# Designing a nanobody against an Alicyclobacillus DUF6504 protein

The target is a DUF6504 family protein from Alicyclobacillus, possibly a single domain of it, and the binder is a 118-residue nanobody. Residues are numbered sequentially along each chain, without an antibody numbering scheme. Every structure, and every gain, loss or tie in binding, is a computed estimate rather than a measurement.

Target: MSRILHRSIEILEFASDGFTPRVFQDRGVIRVITDLIDRWAESGDWLNGERDRWVFRILTEDMSVFDIERVEEPVLGAETRSTAVDPVRYGVRWYLYRVWD

Starting design: QVQLVETGGGLVQAGGSLRLSCATSGFTSSIYIEGWYRQAPGKERELVASILSSGRIKYADSVKGRFTISRDNAKNTISLEMNSLKPDDTAVYYCNIRLLGRGVTTNWGQGTQVTVSS

Backbone model:
Amino acid sequence: MSRILHRSIEILEFASDGFTPRVFQDRGVIRVITDLIDRWAESGDWLNGERDRWVFRILTEDMSVFDIERVEEPVLGAETRSTAVDPVRYGVRWYLYRVWD
Amino acid sequence: QVQLVETGGGLVQAGGSLRLSCATSGFTSSIYIEGWYRQAPGKERELVASILSSGRIKYADSVKGRFTISRDNAKNTISLEMNSLKPDDTAVYYCNIRLLGRGVTTNWGQGTQVTVSS
Repeated sequence: MSRILHRSIEILEFASDGFTPRVFQDRGVIRVITDLIDRWAESGDWLNGERDRWVFRILTEDMSVFDIERVEEPVLGAETRSTAVDPVRYGVRWYLYRVWD
Repeated sequence: QVQLVETGGGLVQAGGSLRLSCATSGFTSSIYIEGWYRQAPGKERELVASILSSGRIKYADSVKGRFTISRDNAKNTISLEMNSLKPDDTAVYYCNIRLLGRGVTTNWGQGTQVTVSS
């Protein structure tokens, strides 16, 4: 059973590979990731504005199971892929997508 | 189909010991969390102890130092050794397995009563 949360989070620490999250903050609560259960890439529905993303299914210290997402999204001032006077800029955003309970 | 069979419950005097066992079968996932939960009348079900397939263990604060969870991979069983039992430990104890991976599922045993008399 799962619940969709889909809210922005901040990764506070990465594993030595610089890619796998180890610690994140969700609405002021710091959560420590103890295990990576699985990792996969998902194609976005580009016709509906969804970007490709990496999904990480993780276990936290309290044995909770979450899916978190890493998404490359246009940053402030980039409203379409190629429309601004300035070049489109991309940043990495992280989301707490789903809890498994 | 996942099957969970608890044994070992019963009546014991305060300060006594019990061992619960749970035989698990009917799954093939390599990543899973097995554990024991308990529920006293009028209370929410609460975690007692859990063990990850890799061997990492967590205990509820209320049972640390008194209870020990273990796994016998050859017999596909987990056990809960309960020592220094208190009346507050009285509850129905449920074996649980959470299968992780491509899908996440939670499976419960039928429960076994533990009653600790003063």

The starting design sits on a surface formed mostly by strands. In CDR1, I31 rests on target I37, and I33 on target L59 and M63. In CDR2, L52 meets target L59, K58 meets target M63, and R56 forms a hydrogen bond to target T34 and a salt bridge with target D35. In CDR3, R98 hydrogen-bonds to the backbone of target M63 and W100, L100 covers target I37, the backbone of G101 and R102 bonds to target R57, and V104 lies against target R57 and W100.

Each design changes the best binder so far, called the current lead, which at first is the starting design.

1. The first design is S54→G/G103→A. S54 in CDR2 has no lasting contact with the target, and G103 in CDR3 only grazes target R57. In this variant, the binder's predicted hold on the target is much stronger, and it becomes the current lead. The contacts do not explain the gain, since G54 remains free and A103 still just grazes target R57. Alanine may stiffen CDR3, or glycine may ease a turn in CDR2.

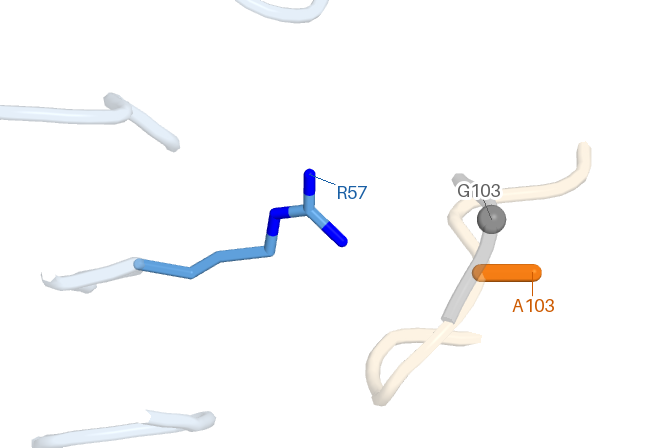
G103→A beside target R57, with the old side chain in gray, the new one in orange and target residues in blue. Here and below, any dashes link polar atoms that lie close in one sampled model; the discussion ignores those that don't recur across predictions.

2. Next comes S50→K/L52→V/K58→R/L100→Q. S50 brushes target M63, K58 brushes target D62 and M63, L52 rests on target L59, and L100 lies against target I37 and V65. With these changes included, the binder is predicted to fall far short of the current lead. No reliable pose emerges. Shortening one leucine and making the other polar plausibly weakens hydrophobic packing, though any of the four changes could be responsible.

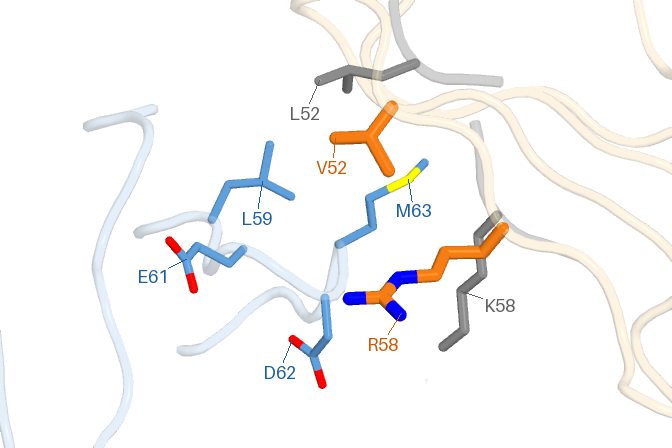
L52→V and K58→R, laid onto the earlier design's pose, with target L59, E61, D62 and M63.

3. R56→Y/L100→W puts aromatic rings in CDR2 and CDR3. R56 bonds to target T34, pairs with target D35 and leans on target M63, while L100 covers target I37 and V65. This design is probably far looser than the current lead, according to the prediction. Its position on the target is uncertain. Tyrosine cannot form the salt bridge, and tryptophan may be too bulky for the leucine's place.

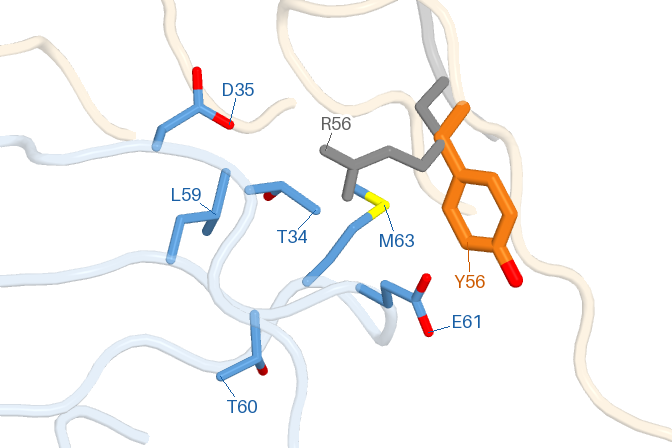
R56→Y, laid onto the earlier design's pose, with target T34, D35, L59, T60, E61 and M63.

4. In K58→N/A103→M, both old residues make only glancing contact, K58 with target D62 and M63, and A103 with target R57. Predicted binding deteriorates sharply. The model finds no convincing placement. Asparagine gives up reach and charge near an acidic loop, while methionine may crowd CDR3, and the two effects cannot be separated.

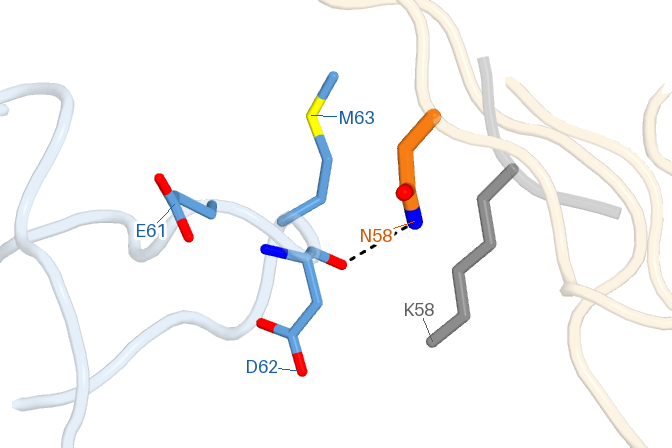
K58→N near target E61, D62 and M63.

5. K58→R/V104→T pairs two conservative changes. K58 skims target D62 and M63, and V104 nestles against target R57 and W100. Compared with the current lead, this variant's computed binding is judged far worse. There is no dependable pose to inspect. Threonine resembles valine in shape but may bring an unwelcome hydroxyl to a nonpolar contact. K58→R also appears in design 2, so it is equally suspect.

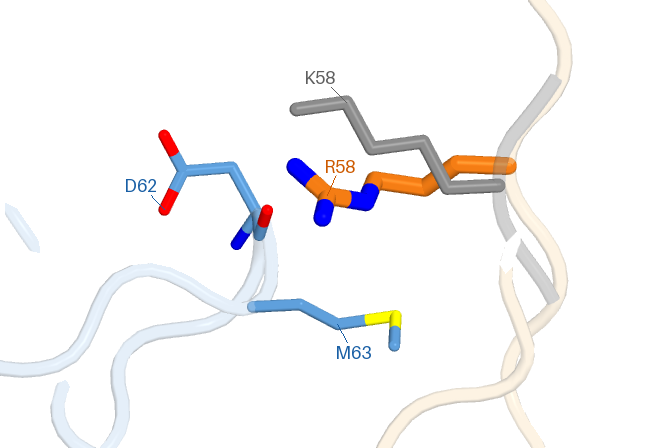
K58→R, laid onto the earlier design's pose, with target D62 and M63.

6. S50→W/I51→Y alters neighbouring CDR2 residues, each in light contact with target M63. Predicted engagement of the target wanes greatly. The binder has no well-defined position. Two large rings may obstruct the approach to target M63 or disturb the nanobody's own fold, since the isoleucine here usually points inward.

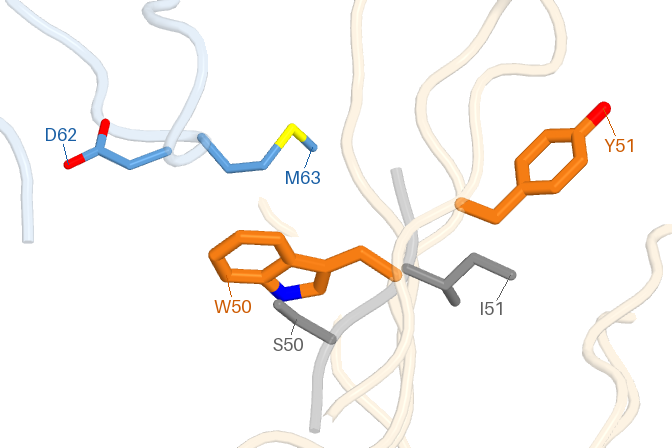
S50→W and I51→Y near target D62 and M63.

7. R102→I/V104→L changes CDR3, where the backbone of R102 bonds to target R57 and V104 sits against target R57 and W100. In this variant, the modelled hold on the target is much weaker. No trustworthy complex results. Isoleucine could in principle keep a backbone bond, but its branching may reshape the loop, and leucine may overfill the valine's space.

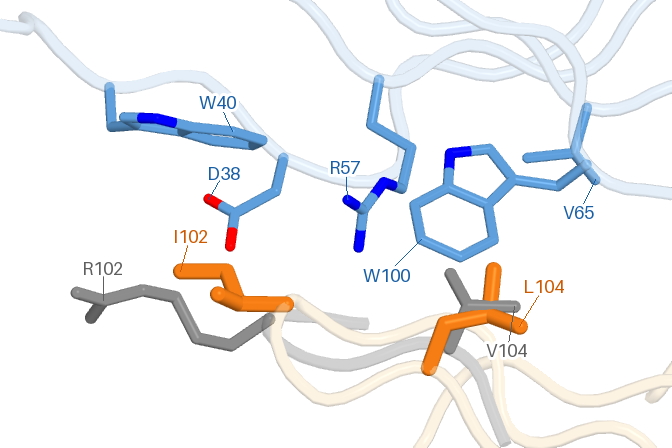
R102→I and V104→L with target D38, W40, R57, V65 and W100.

8. G101→E/R102→K replaces the CDR3 residues whose backbone hydrogen-bonds to target R57. With this pair included, the binder is expected to underperform the current lead by a wide margin. Its pose is unresolved. Although glutamate might seem a good partner for target R57, the loop may need a backbone shape that only glycine adopts easily. The lysine could also contribute.

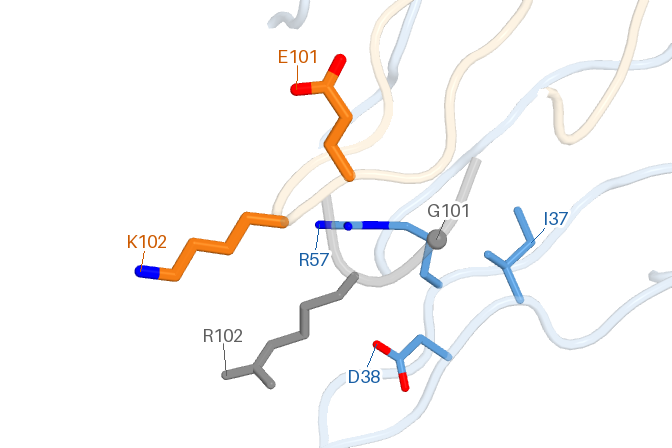
G101→E and R102→K with target I37, D38 and R57.

9. In A103→D/V104→L, the alanine being replaced grazes target R57, and the valine rests on target R57 and W100. The prediction flags this design as probably far looser than the current lead. It cannot be placed with confidence. An acid near target R57 brings no evident rescue, and V104→L, shared with design 7, may again fit poorly.

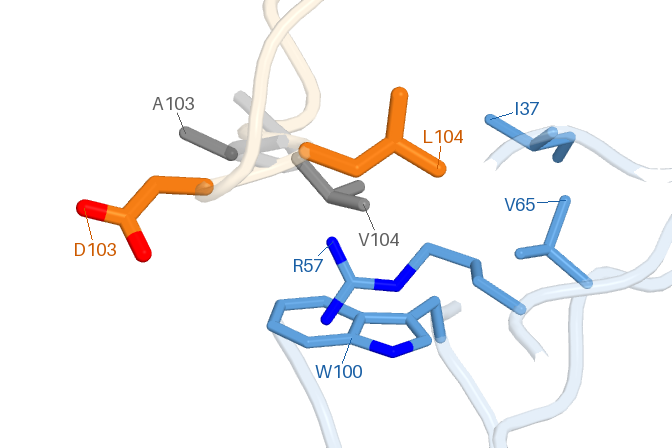
A103→D and V104→L with target I37, R57, V65 and W100.

10. S30→T/S50→G/K58→Y/A103→P spans all three CDRs. S30 has no persistent target contact, while S50 brushes target M63, K58 target D62 and M63, and A103 target R57. Predicted binding improves, and this design becomes the current lead. Y58 now lies across target E61, D62 and M63, and P103 presses against target W100, while T30 stays free and G50 still only brushes target M63. Elsewhere, I33 gains contact with target L59, framework L47 reaches target M63, and R56 bonds to the backbone of target T60. R56 loses its packing against target T34, and R102 its backbone bond to target R57. The broad tyrosine ring and rigid proline probably supply useful surface, with glycine perhaps making room, but no change is tested alone.

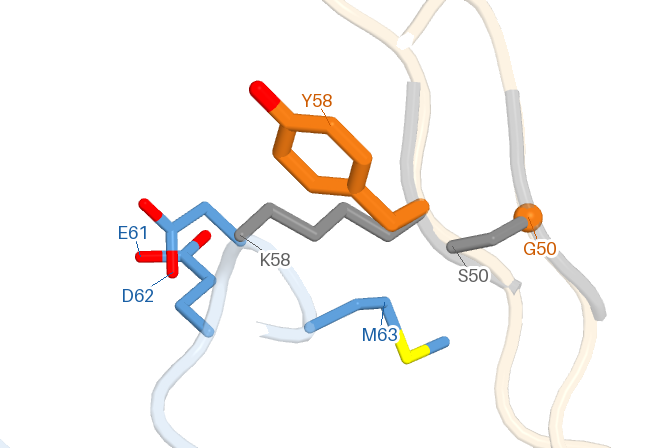
K58→Y and S50→G with target E61, D62 and M63, the old binder laid onto the new pose.

11. The next design is I31→V/R56→L/V104→A/T106→G. I31 rests on target I37, V104 on target R57 and W100, and T106 grazes target M1. R56 bonds to target T34, D35 and the backbone of target T60 and E61, and leans on target M63. Against the current lead, computed binding is judged much worse. No clear binding mode appears. Leucine can make none of arginine's side-chain bonds, and the other changes all remove bulk, so several losses may add up.

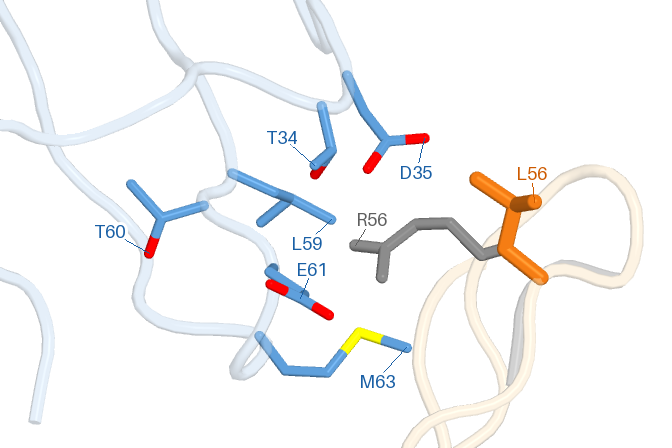
R56→L, laid onto the earlier design's pose, with target T34, D35, L59, T60, E61 and M63.

12. In I51→L/R98→N, I51 makes marginal contact with target M63, while R98 lies against target V65 and bonds to the backbone of target M63 and W100. Modelled engagement of the target falls steeply. The pose is too uncertain to read. Asparagine is probably too short to reach those backbone groups, although the leucine may also unsettle CDR2.

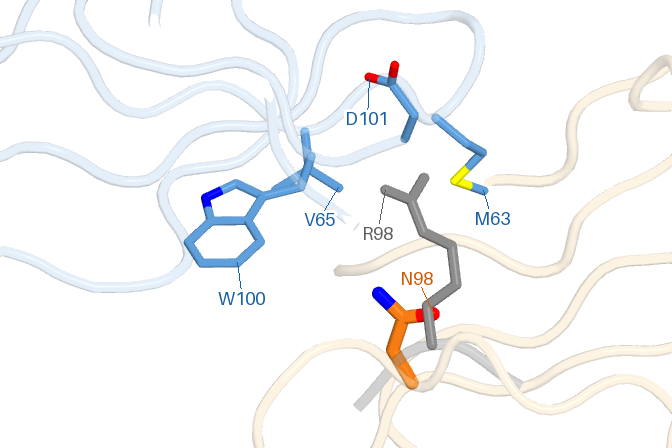
R98→N, laid onto the earlier design's pose, with target M63, V65, W100 and D101.

13. L52→I/I57→V makes small hydrophobic changes in CDR2. L52 sits against target D35 and L59, and I57 skims target M63. In this variant, the predicted hold is weaker. Both new residues keep the old contacts, but R56 loses its bonds to the backbone of target T60 and E61 and settles against target T34. The altered side-chain shapes may shift the loop enough to misalign the arginine.

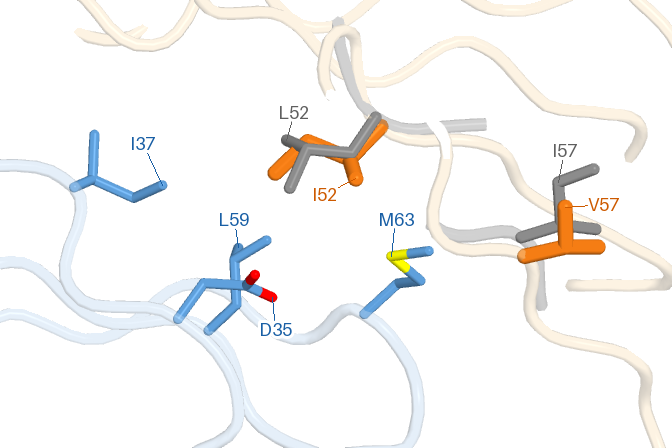
L52→I and I57→V with target D35, I37, L59 and M63.

14. T30→S/G50→S/Y58→K/P103→G restores four starting residues. T30 has no regular target contact, G50 brushes target M63, Y58 covers target E61, D62 and M63, and P103 meets target W100. With these changes, the binder is predicted to trail the current lead by far. K58 and G103 make only glancing contacts, and L47 leaves target M63. The backbone bond from R102 to target R57 returns but apparently cannot offset the lost packing. This supports the value of the four replaced residues as a group.

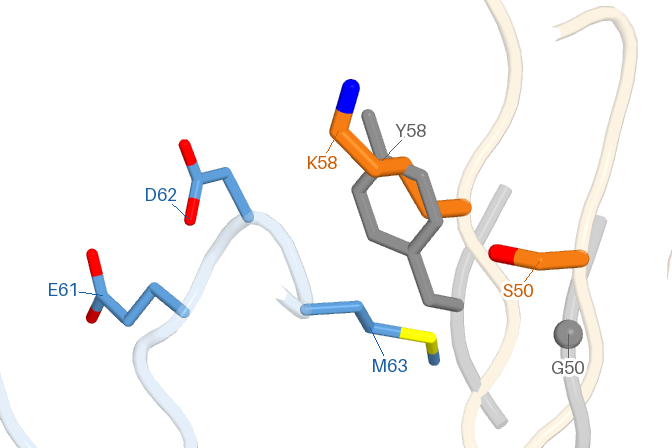
Y58→K and G50→S with target E61, D62 and M63.

15. S29→Y/I31→N changes CDR1, where S29 makes no lasting target contact and I31 rests on target I37. The prediction marks this design as probably tighter, and it becomes the current lead. N31 stays against target I37 and adds a hydrogen bond to its backbone, while Y29 finds no steady partner. An amide suits an exposed strand backbone, so the new bond is the likelier explanation, though an indirect effect of Y29 remains possible.

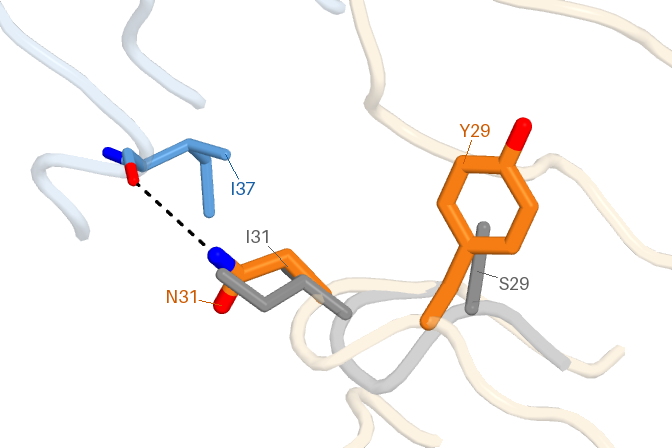
S29→Y and I31→N with target I37.

16. N31→Y/R56→K/R98→H/P103→N again involves every CDR. N31 bonds to the backbone of target I37, R98 bonds to that of target W100, and P103 rests on the same tryptophan. R56 bonds to target T34, D35, T60 and E61. Predicted binding deteriorates greatly. No credible pose is found. Lysine keeps the charge but lacks arginine's spread of hydrogen-bond donors, and histidine lacks its reach. The other two changes may also disrupt close contacts.

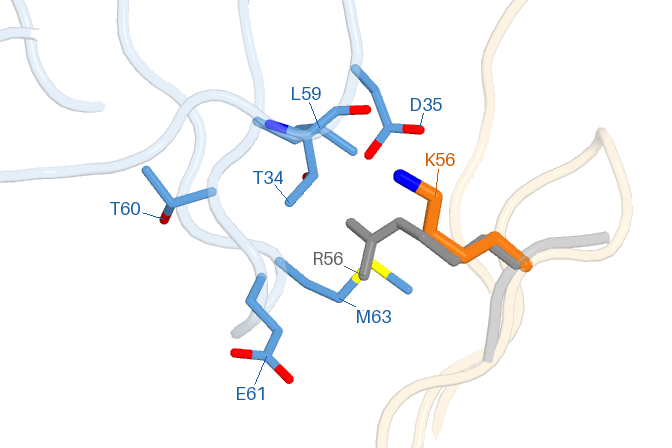
R56→K, laid onto the earlier design's pose, with target T34, D35, L59, T60, E61 and M63.

The best design overall is design 15, which carries forward the changes of designs 1 and 10. Relative to the start it is S29→Y/S30→T/I31→N/S50→G/S54→G/K58→Y/G103→P. Its modelled interface is confident, and its predicted binding is far better than the starting design's.

Final design: QVQLVETGGGLVQAGGSLRLSCATSGFTYTNYIEGWYRQAPGKERELVAGILSGGRIYYADSVKGRFTISRDNAKNTISLEMNSLKPDDTAVYYCNIRLLGRPVTTNWGQGTQVTVSS

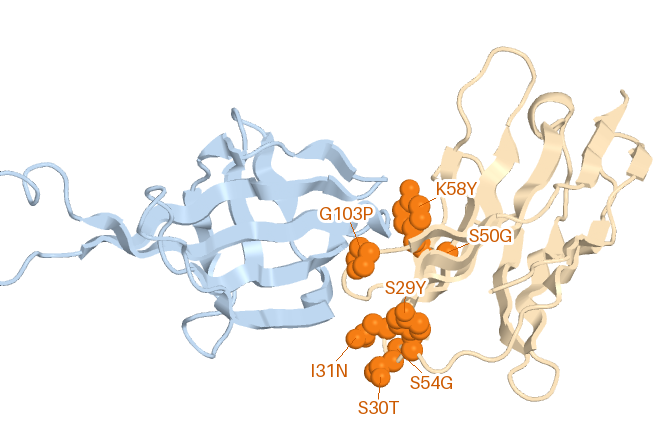
The final complex, with the target in pale blue, the binder in pale orange and the side chains that differ from the start as orange spheres.

For this target, the predictions favor close nonpolar packing joined to hydrogen bonds with the target's backbone. Binder I33, L47 and L52 gather around target L59 and M63, while the ring of Y58 covers target E61 to M63, with a small residue at binder position 50. Target I37 takes a leucine at binder position 100 and an amide at 31. Long, multiply bonding arginines are preferred at binder 56, for target T34, D35, T60 and E61, and at 98, for the backbone of target W100. In CDR3, G101 bonds to target R57, R102 lies against target W40, and compact P103 and V104 meet target W100.

The predictions argue against replacing binder R56 or R98, adding bulk at binder 50 and 51, resizing V104 or making it polar, and placing acids in CDR3 merely to match target R57. Even conservative changes around L52 carry risk. Because every design combines changes, these preferences are firmer for groups of residues than for any single position.